# Side-chain changes in a minibinder against a lipocalin-like protein

The target is a lipocalin-like domain-containing protein from Alistipes.

Target sequence: MKTLPIRLRLLLGAAVLLTGCFEKSGTYGPDPGEAILALTAHGWETEHPDGPGTIKETWTFRPIGNGRTELLRTHGDGSEERSETFFLWEYVGPNYNVLYIAAENLRSCYWAVEELTHGTLTVRKSFIDPDLVTSGDYSERIRFSAVR

Starting binder: GEEDRRRFKALLTPEFINQVKTAVRKLVDASDAGEDYTEQLGTAQRYRAEFQRRIAEAAPLAGSLELLNDLREARHLFRFVSHIVDVKAAELQ

A model of the two together, with the target as the first chain:
Amino acid sequence: MKTLPIRLRLLLGAAVLLTGCFEKSGTYGPDPGEAILALTAHGWETEHPDGPGTIKETWTFRPIGNGRTELLRTHGDGSEERSETFFLWEYVGPNYNVLYIAAENLRSCYWAVEELTHGTLTVRKSFIDPDLVTSGDYSERIRFSAVR
Amino acid sequence: GEEDRRRFKALLTPEFINQVKTAVRKLVDASDAGEDYTEQLGTAQRYRAEFQRRIAEAAPLAGSLELLNDLREARHLFRFVSHIVDVKAAELQ
Repeated sequence: MKTLPIRLRLLLGAAVLLTGCFEKSGTYGPDPGEAILALTAHGWETEHPDGPGTIKETWTFRPIGNGRTELLRTHGDGSEERSETFFLWEYVGPNYNVLYIAAENLRSCYWAVEELTHGTLTVRKSFIDPDLVTSGDYSERIRFSAVR
Repeated sequence: GEEDRRRFKALLTPEFINQVKTAVRKLVDASDAGEDYTEQLGTAQRYRAEFQRRIAEAAPLAGSLELLNDLREARHLFRFVSHIVDVKAAELQ
């Protein structure tokens, strides 16, 4: 008996099963295993202004469906503050281009993935499931760079 | 209507949703540390069961786009929680 909906099980099970399947054709793109491997292969870093200071976000996705976000906040006086947030994630929908992100202490959201390469992750965020949106409230583009 | 919205929101509060996330985090943290996570697993299993009940009670109240979106998010989260709980339960054997 399955303990998860088929879509979720396929995404997470695909990470486990498709680890052995990456020796196939070498095709990139919509293959579930390749999408999961690309996302989970690197930390993803972006930096943006925060008043007189900055915030650097580093997101790490683990294949089982959890992850961590590290925030490094640098204040206007140069002092630094680090914090970490736990999250759960899943590719949702049939095209492996929307992530559902459920972070502890934050409202859950969807990331519409516009680009995912070995070095770049580009998304727009929405608080409304893209399948339900007739006009959505999407963020500006957020570009992440791969880090080790 | 408005009464259905209030009842829905009382079942699937941001606070309860966060407690579910926190229970899963504590389970994953204990597992990652190589600790005996039996207690954390039990807590996560109890939150999963309550979450399932609250989703079932909230579903018939979702009569607007806002509430349908909230219900869909809750169902996504419930699937994640269930998968992780089941994986960690299997690993205890």

All structures and binding outcomes here are computed predictions, not laboratory measurements.

## Lys88 to Arg

The first mutant changes Lys88 to Arg in the binder's fourth helix, where the lysine only grazes target Ile64. The predicted effect is positive, and this mutant becomes the current lead. Arginine makes the same marginal contact, so the contacts do not explain the gain.

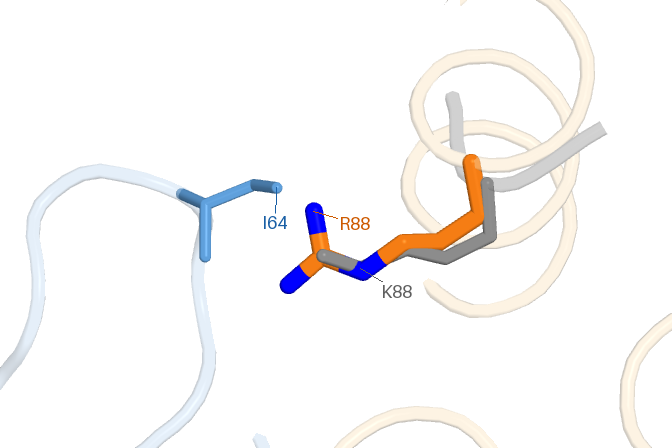
Binder Lys88 (gray) to Arg (orange), with target Ile64 (blue). In every panel, a dashed line is a polar contact in that particular model; the text follows the consensus of the predictions, so the two can differ.

## Arg72 to Asn

Binder Arg72, also in helix 4, forms salt bridges with target Asp129 and Asp131 and rests against Leu132. Changing it to Asn is predicted to stabilize the complex, and the change is kept.

Asn72 hydrogen-bonds to target Asp129 and lies against it. Farther along the helix, binder Ile84 replaces Val87 against target Ile64, while binder Phe80 loses target Trp89 and Glu90. The gain may reflect this resettling of the helix more than the asparagine itself.

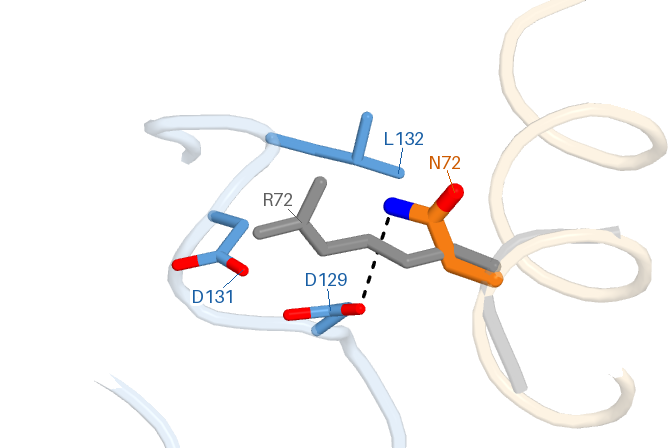
Arg72 to Asn, with the old binder overlaid on the new pose, beside target Asp129, Asp131 and Leu132.

## Asn69 to Phe

Binder Asn69 hydrogen-bonds to the backbone of target Phe127 and Asp129 and touches Leu132. With Phe in its place, computed binding goes down sharply, and the current lead stands.

The ring meets target Leu132 and Val133 but cannot make those hydrogen bonds. Other contacts shift too: binder Leu65 loses target Leu132, and binder Val24 loses target Leu88. A bulky ring against this loop probably disturbs how the binder sits.

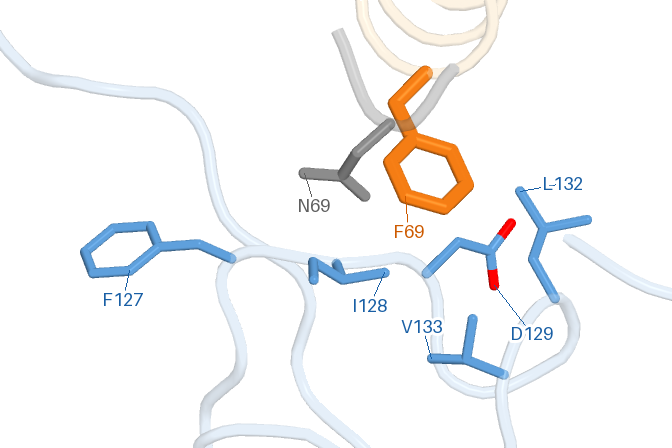
Asn69 to Phe, with target Phe127, Ile128, Asp129, Leu132 and Val133.

## Asn72 to Glu

This mutant puts Glu in place of binder Asn72, a hydrogen-bond partner of target Asp129. The change is predicted to destabilize the complex and is dropped. Glu72 finds no lasting contact, plausibly because the target's nearby aspartates repel its negative charge.

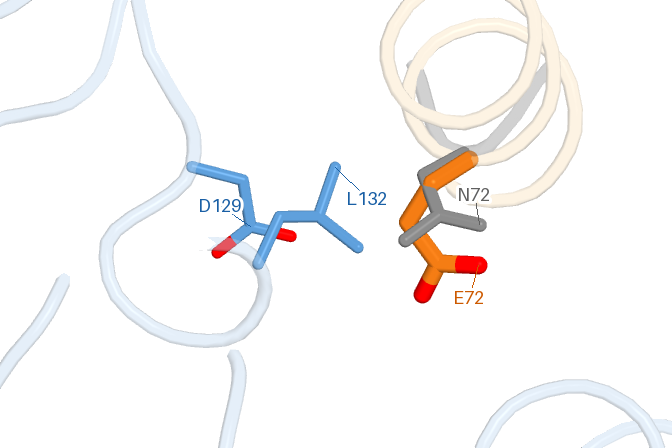
Asn72 to Glu, with the old binder overlaid on the new pose, beside target Asp129 and Leu132.

## Glu73 to Asp

Binder Glu73 leans on target Tyr110 and hydrogen-bonds through its own backbone to target Tyr100. Shortening it to Asp leaves computed binding about the same, so Glu stays.

Asp73 keeps the backbone bond, touches both tyrosines and adds a hydrogen bond to Tyr110. A new hydrogen bond often just replaces one made to water, which may be why nothing is gained.

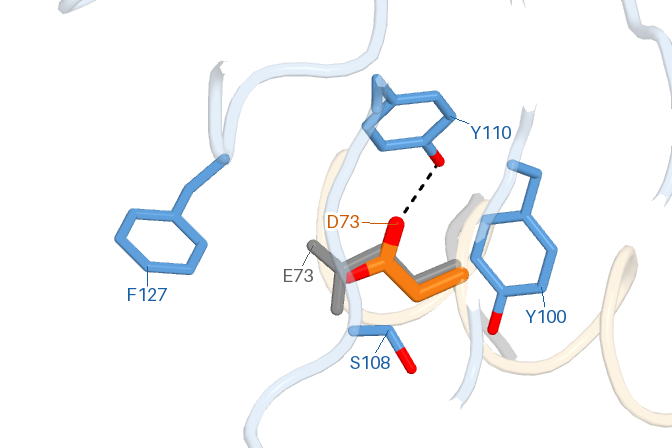
Glu73 to Asp, with target Tyr100, Ser108, Tyr110 and Phe127.

## Leu65 to Tyr

Binder Leu65, which makes a nonpolar contact with target Leu132, becomes Tyr. The predicted effect is neutral, and the current lead keeps Leu. Tyrosine rests on the same target leucine, so the larger side chain apparently adds little.

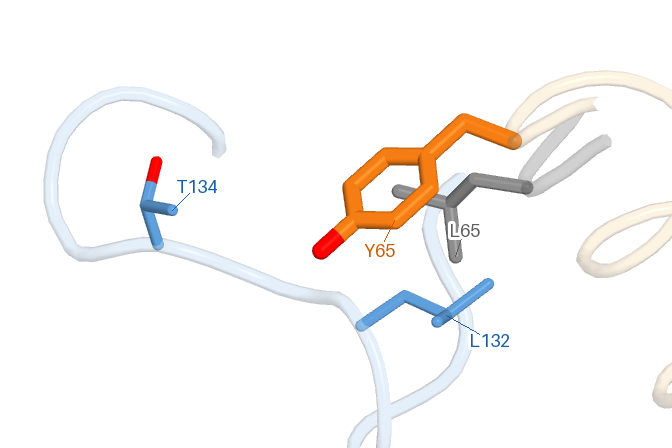
Leu65 to Tyr, with target Leu132 and Thr134.

## Phe80 to Ile

In the current lead, binder Phe80 lies against target Arg7, Gly65 and Leu88. Changing it to Ile is predicted to stabilize the complex greatly, and this mutant takes over as the current lead.

Ile80 contacts target Gly65, Leu88, Trp89, Glu90 and Tyr100. Its binder neighbors engage as well: His76 hydrogen-bonds to target Glu90, Leu77 reaches target Leu88, and His83 meets target Ile64. The compact, branched side chain probably lets helix 4 fit more closely against the target's strands. That seems to outweigh losses in helix 2, where binder Lys21 gives up a hydrogen bond to target Ser108, and binder Asp32 a salt bridge to target Arg62.

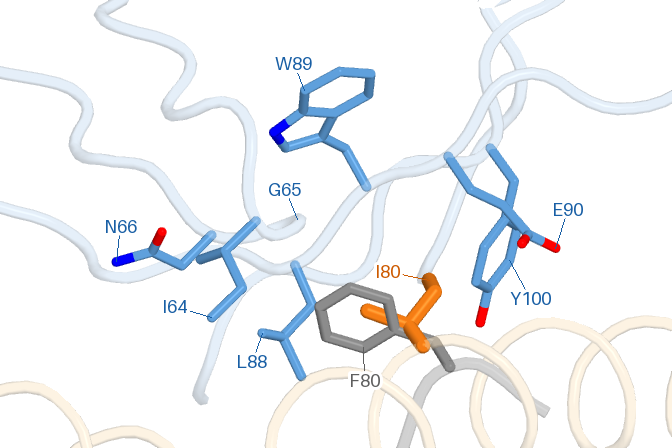
Phe80 to Ile, with target Gly65, Leu88, Trp89, Glu90 and Tyr100.

## Asn72 to Arg

Binder Asn72, still hydrogen-bonded to target Asp129, now reverts to Arg. Computed binding hardly moves, and Asn is retained.

Arginine forms a salt bridge with target Asp129 and touches Leu132. The earlier advantage of asparagine does not appear with Ile80 present, which suggests that the preference here depends on the rest of the helix.

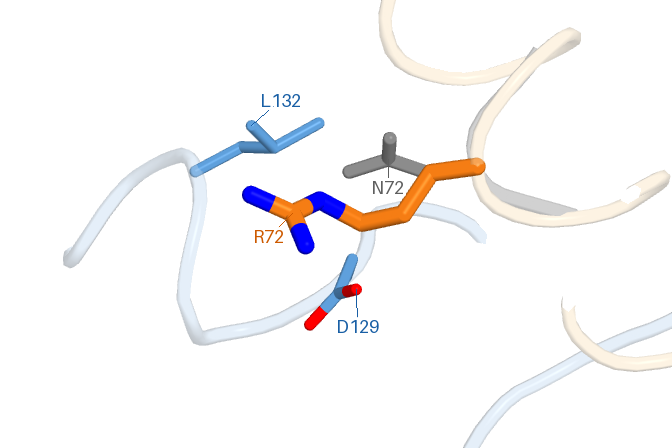
Asn72 to Arg, with target Asp129 and Leu132.

## His76 to Tyr

Binder His76 sits against target Val92, Tyr100 and Tyr110 and hydrogen-bonds to Glu90 and Asp129. Tyr in its place is predicted neither to stabilize nor to destabilize the complex, so His stays.

The new ring keeps that packing and the bond to Asp129, though not the one to Glu90. Covering this patch may matter more than the exact hydrogen bonds.

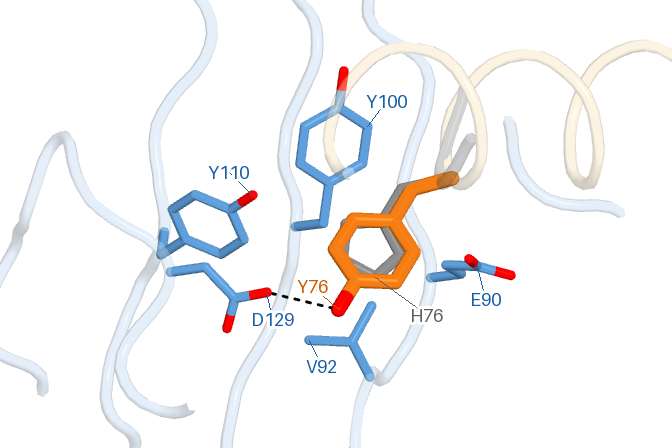
His76 to Tyr, with target Glu90, Val92, Tyr100, Tyr110 and Asp129.

## Asn18 to Ser

In helix 2, binder Asn18 touches target Asn105 and hydrogen-bonds to both its backbone and its side chain. The predicted effect of Ser is negligible, and the change is not kept. Serine holds only the side-chain bond, suggesting that the backbone bond contributes little.

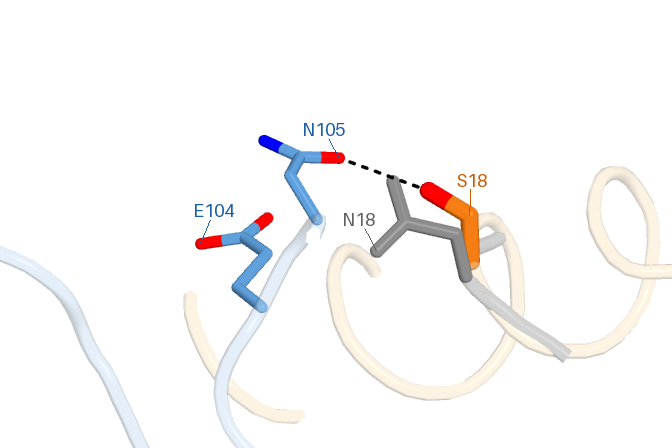
Asn18 to Ser, with target Glu104 and Asn105.

## Leu77 to Tyr

Binder Leu77, which rests on target Leu88, becomes Tyr. Computed binding goes down, so Leu remains.

Tyrosine reaches target Tyr100 and Ala102 as well as Leu88. Elsewhere, binder Asn18 loses target Asn105, and binder Arg88 approaches the like-charged target Arg62, although binder Asp32 regains its salt bridge there. The larger ring may push the binder into a less favorable position, despite touching more of the target.

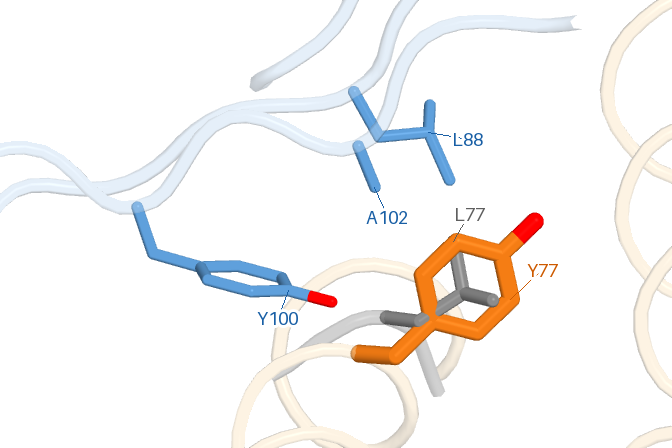
Leu77 to Tyr, with target Leu88, Tyr100 and Ala102.

## His76 to Arg

Arg now replaces binder His76, which links target Glu90 and Asp129 while covering Val92, Tyr100 and Tyr110. Computed binding stays level, and the current lead is unchanged.

Arginine covers the same patch, hydrogen-bonds to target Tyr110 and forms salt bridges with Asp129 and Asp131. The lost Glu90 bond and the cost of ordering a flexible side chain may offset these additions.

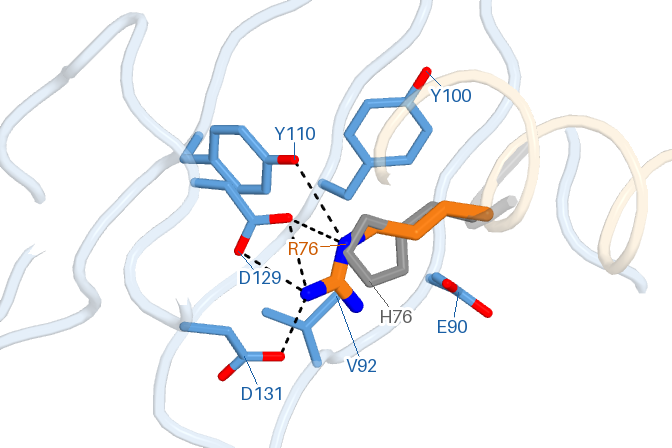
His76 to Arg, with target Glu90, Val92, Tyr100, Tyr110, Asp129 and Asp131.

## Asn18 to Ala

Binder Asn18, the hydrogen-bond partner of target Asn105, is changed to Ala. The predicted effect is neutral, and Asn stays. Alanine has no persistent contact with the target, so the bonds to Asn105 appear dispensable.

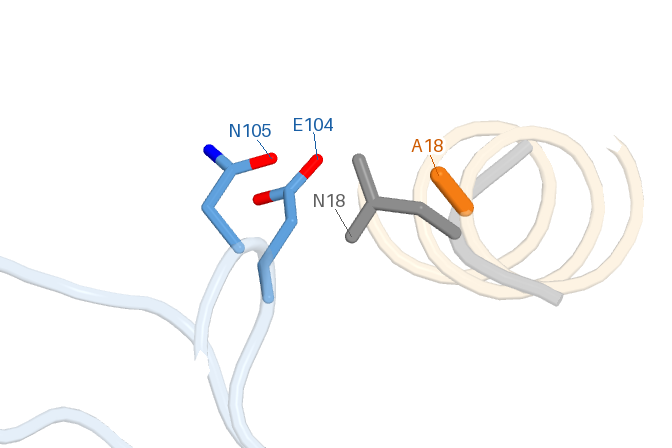
Asn18 to Ala, with target Glu104 and Asn105.

## Asn18 to Thr

Here Thr takes the place of binder Asn18 opposite target Asn105. Computed binding is essentially unaltered, and the current lead stands. Threonine only brushes target Glu104, further evidence that this position is permissive.

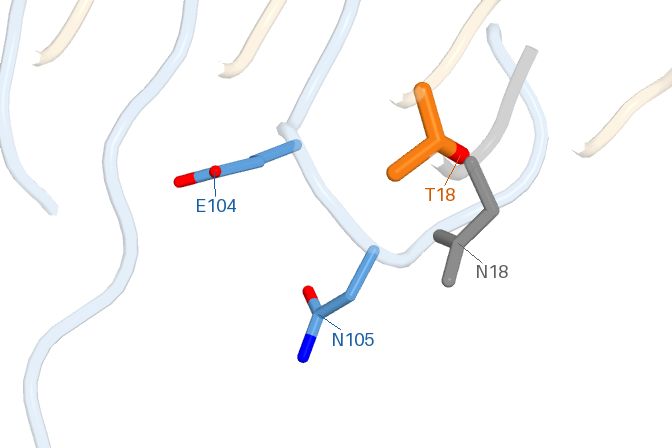
Asn18 to Thr, with target Glu104 and Asn105.

## Arg79 to Lys

Binder Arg79 forms a salt bridge with target Glu90. Changing it to Lys has no appreciable predicted effect, so Arg is retained. Lysine preserves the bridge, and either positive group seems to serve.

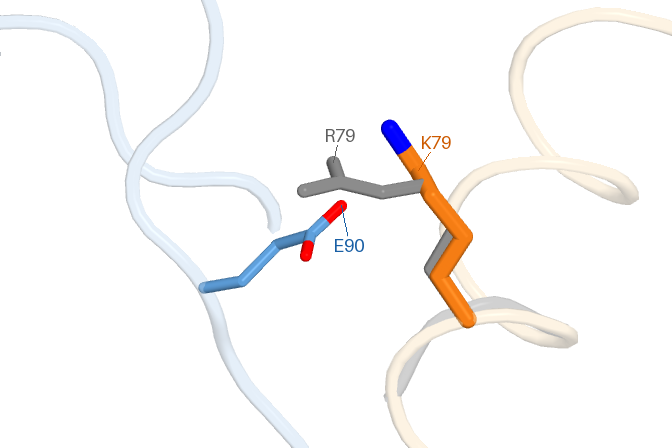
Arg79 to Lys, with target Glu90.

## Asn69 to Ile

Binder Asn69, which bonds to the backbone of target Phe127 and Asp129 and touches Leu132, becomes Ile. Computed binding holds about steady, and the change is not adopted.

Isoleucine loses those hydrogen bonds and only skims Leu132, while binder Leu65 and Asn72 lose their contacts too. The large penalty for Phe here therefore probably comes from its size or shape rather than from the missing bonds alone.

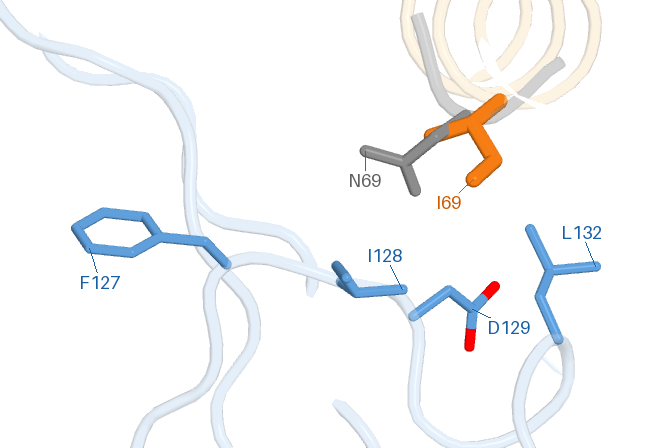
Asn69 to Ile, with target Phe127, Ile128, Asp129 and Leu132.

## Leu65 to Glu

Glu replaces binder Leu65, which lies against target Leu132. The predicted effect is neither positive nor negative, so Leu stays. Glutamate makes only glancing contact with target Leu132 and Val133, and some neighboring contacts with target Phe127 and Asp129 lapse. This part of the interface seems to tolerate loosening.

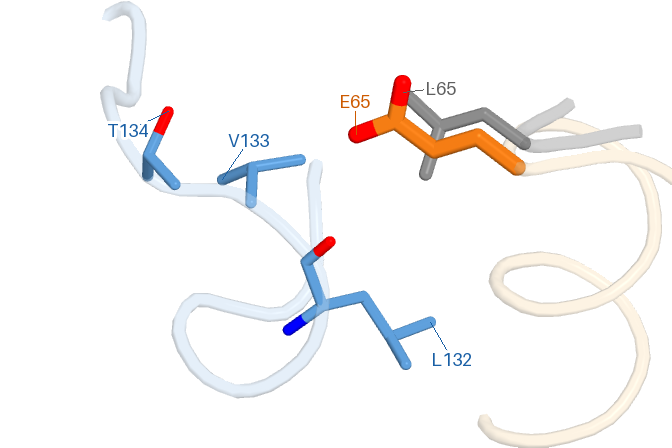
Leu65 to Glu, with target Leu132, Val133 and Thr134.

## The best design and what the target favors

The best design carries Lys88 to Arg, Arg72 to Asn and Phe80 to Ile. Its computed binding is far above that of the starting binder, and its interface is predicted with confidence.

Final binder: GEEDRRRFKALLTPEFINQVKTAVRKLVDASDAGEDYTEQLGTAQRYRAEFQRRIAEAAPLAGSLELLNDLNEARHLFRIVSHIVDVRAAELQ

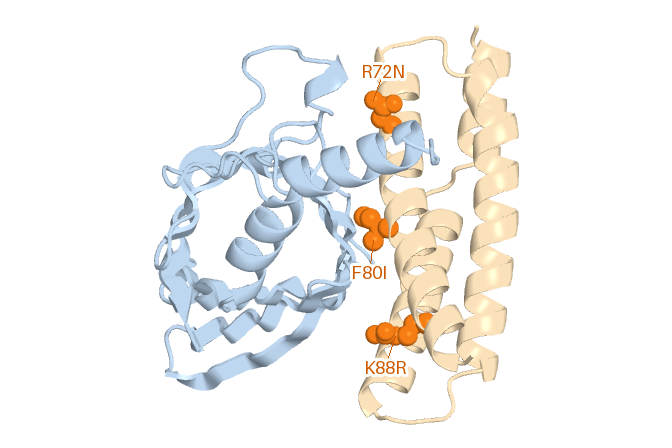
The final complex, with the target pale blue, the binder pale orange and the side chains that differ from the start as orange spheres.

The predictions favor a close fit of binder helix 4 against the target strands bearing Leu88, Glu90 and Tyr100. The strongest gain comes at binder position 80, from compact, nonpolar Ile in place of Phe. Nearby, they favor Leu at 77 and accept His, Tyr or Arg at 76, each covering target Val92, Tyr100 and Tyr110. Either Arg or Lys at 79 pairs with target Glu90, and Arg is preferred to Lys at binder position 88, for no evident structural reason.

Facing target Asp129, Asn at binder position 72 is favored, with Arg comparable once Ile80 is present. Binder positions 18, 65 and 73 tolerate the changes tried. In helix 2, binder Lys21, Val24, Arg25 and Val28 cover target Phe86, Leu88 and Ala102 through Glu104, but their preferences are untested.

The predictions disfavor a negative charge at binder position 72 and the aromatic rings tried at 69, 77 and 80. Overall, they appear to reward side chains that fit the available space more than those that add hydrogen bonds or salt bridges.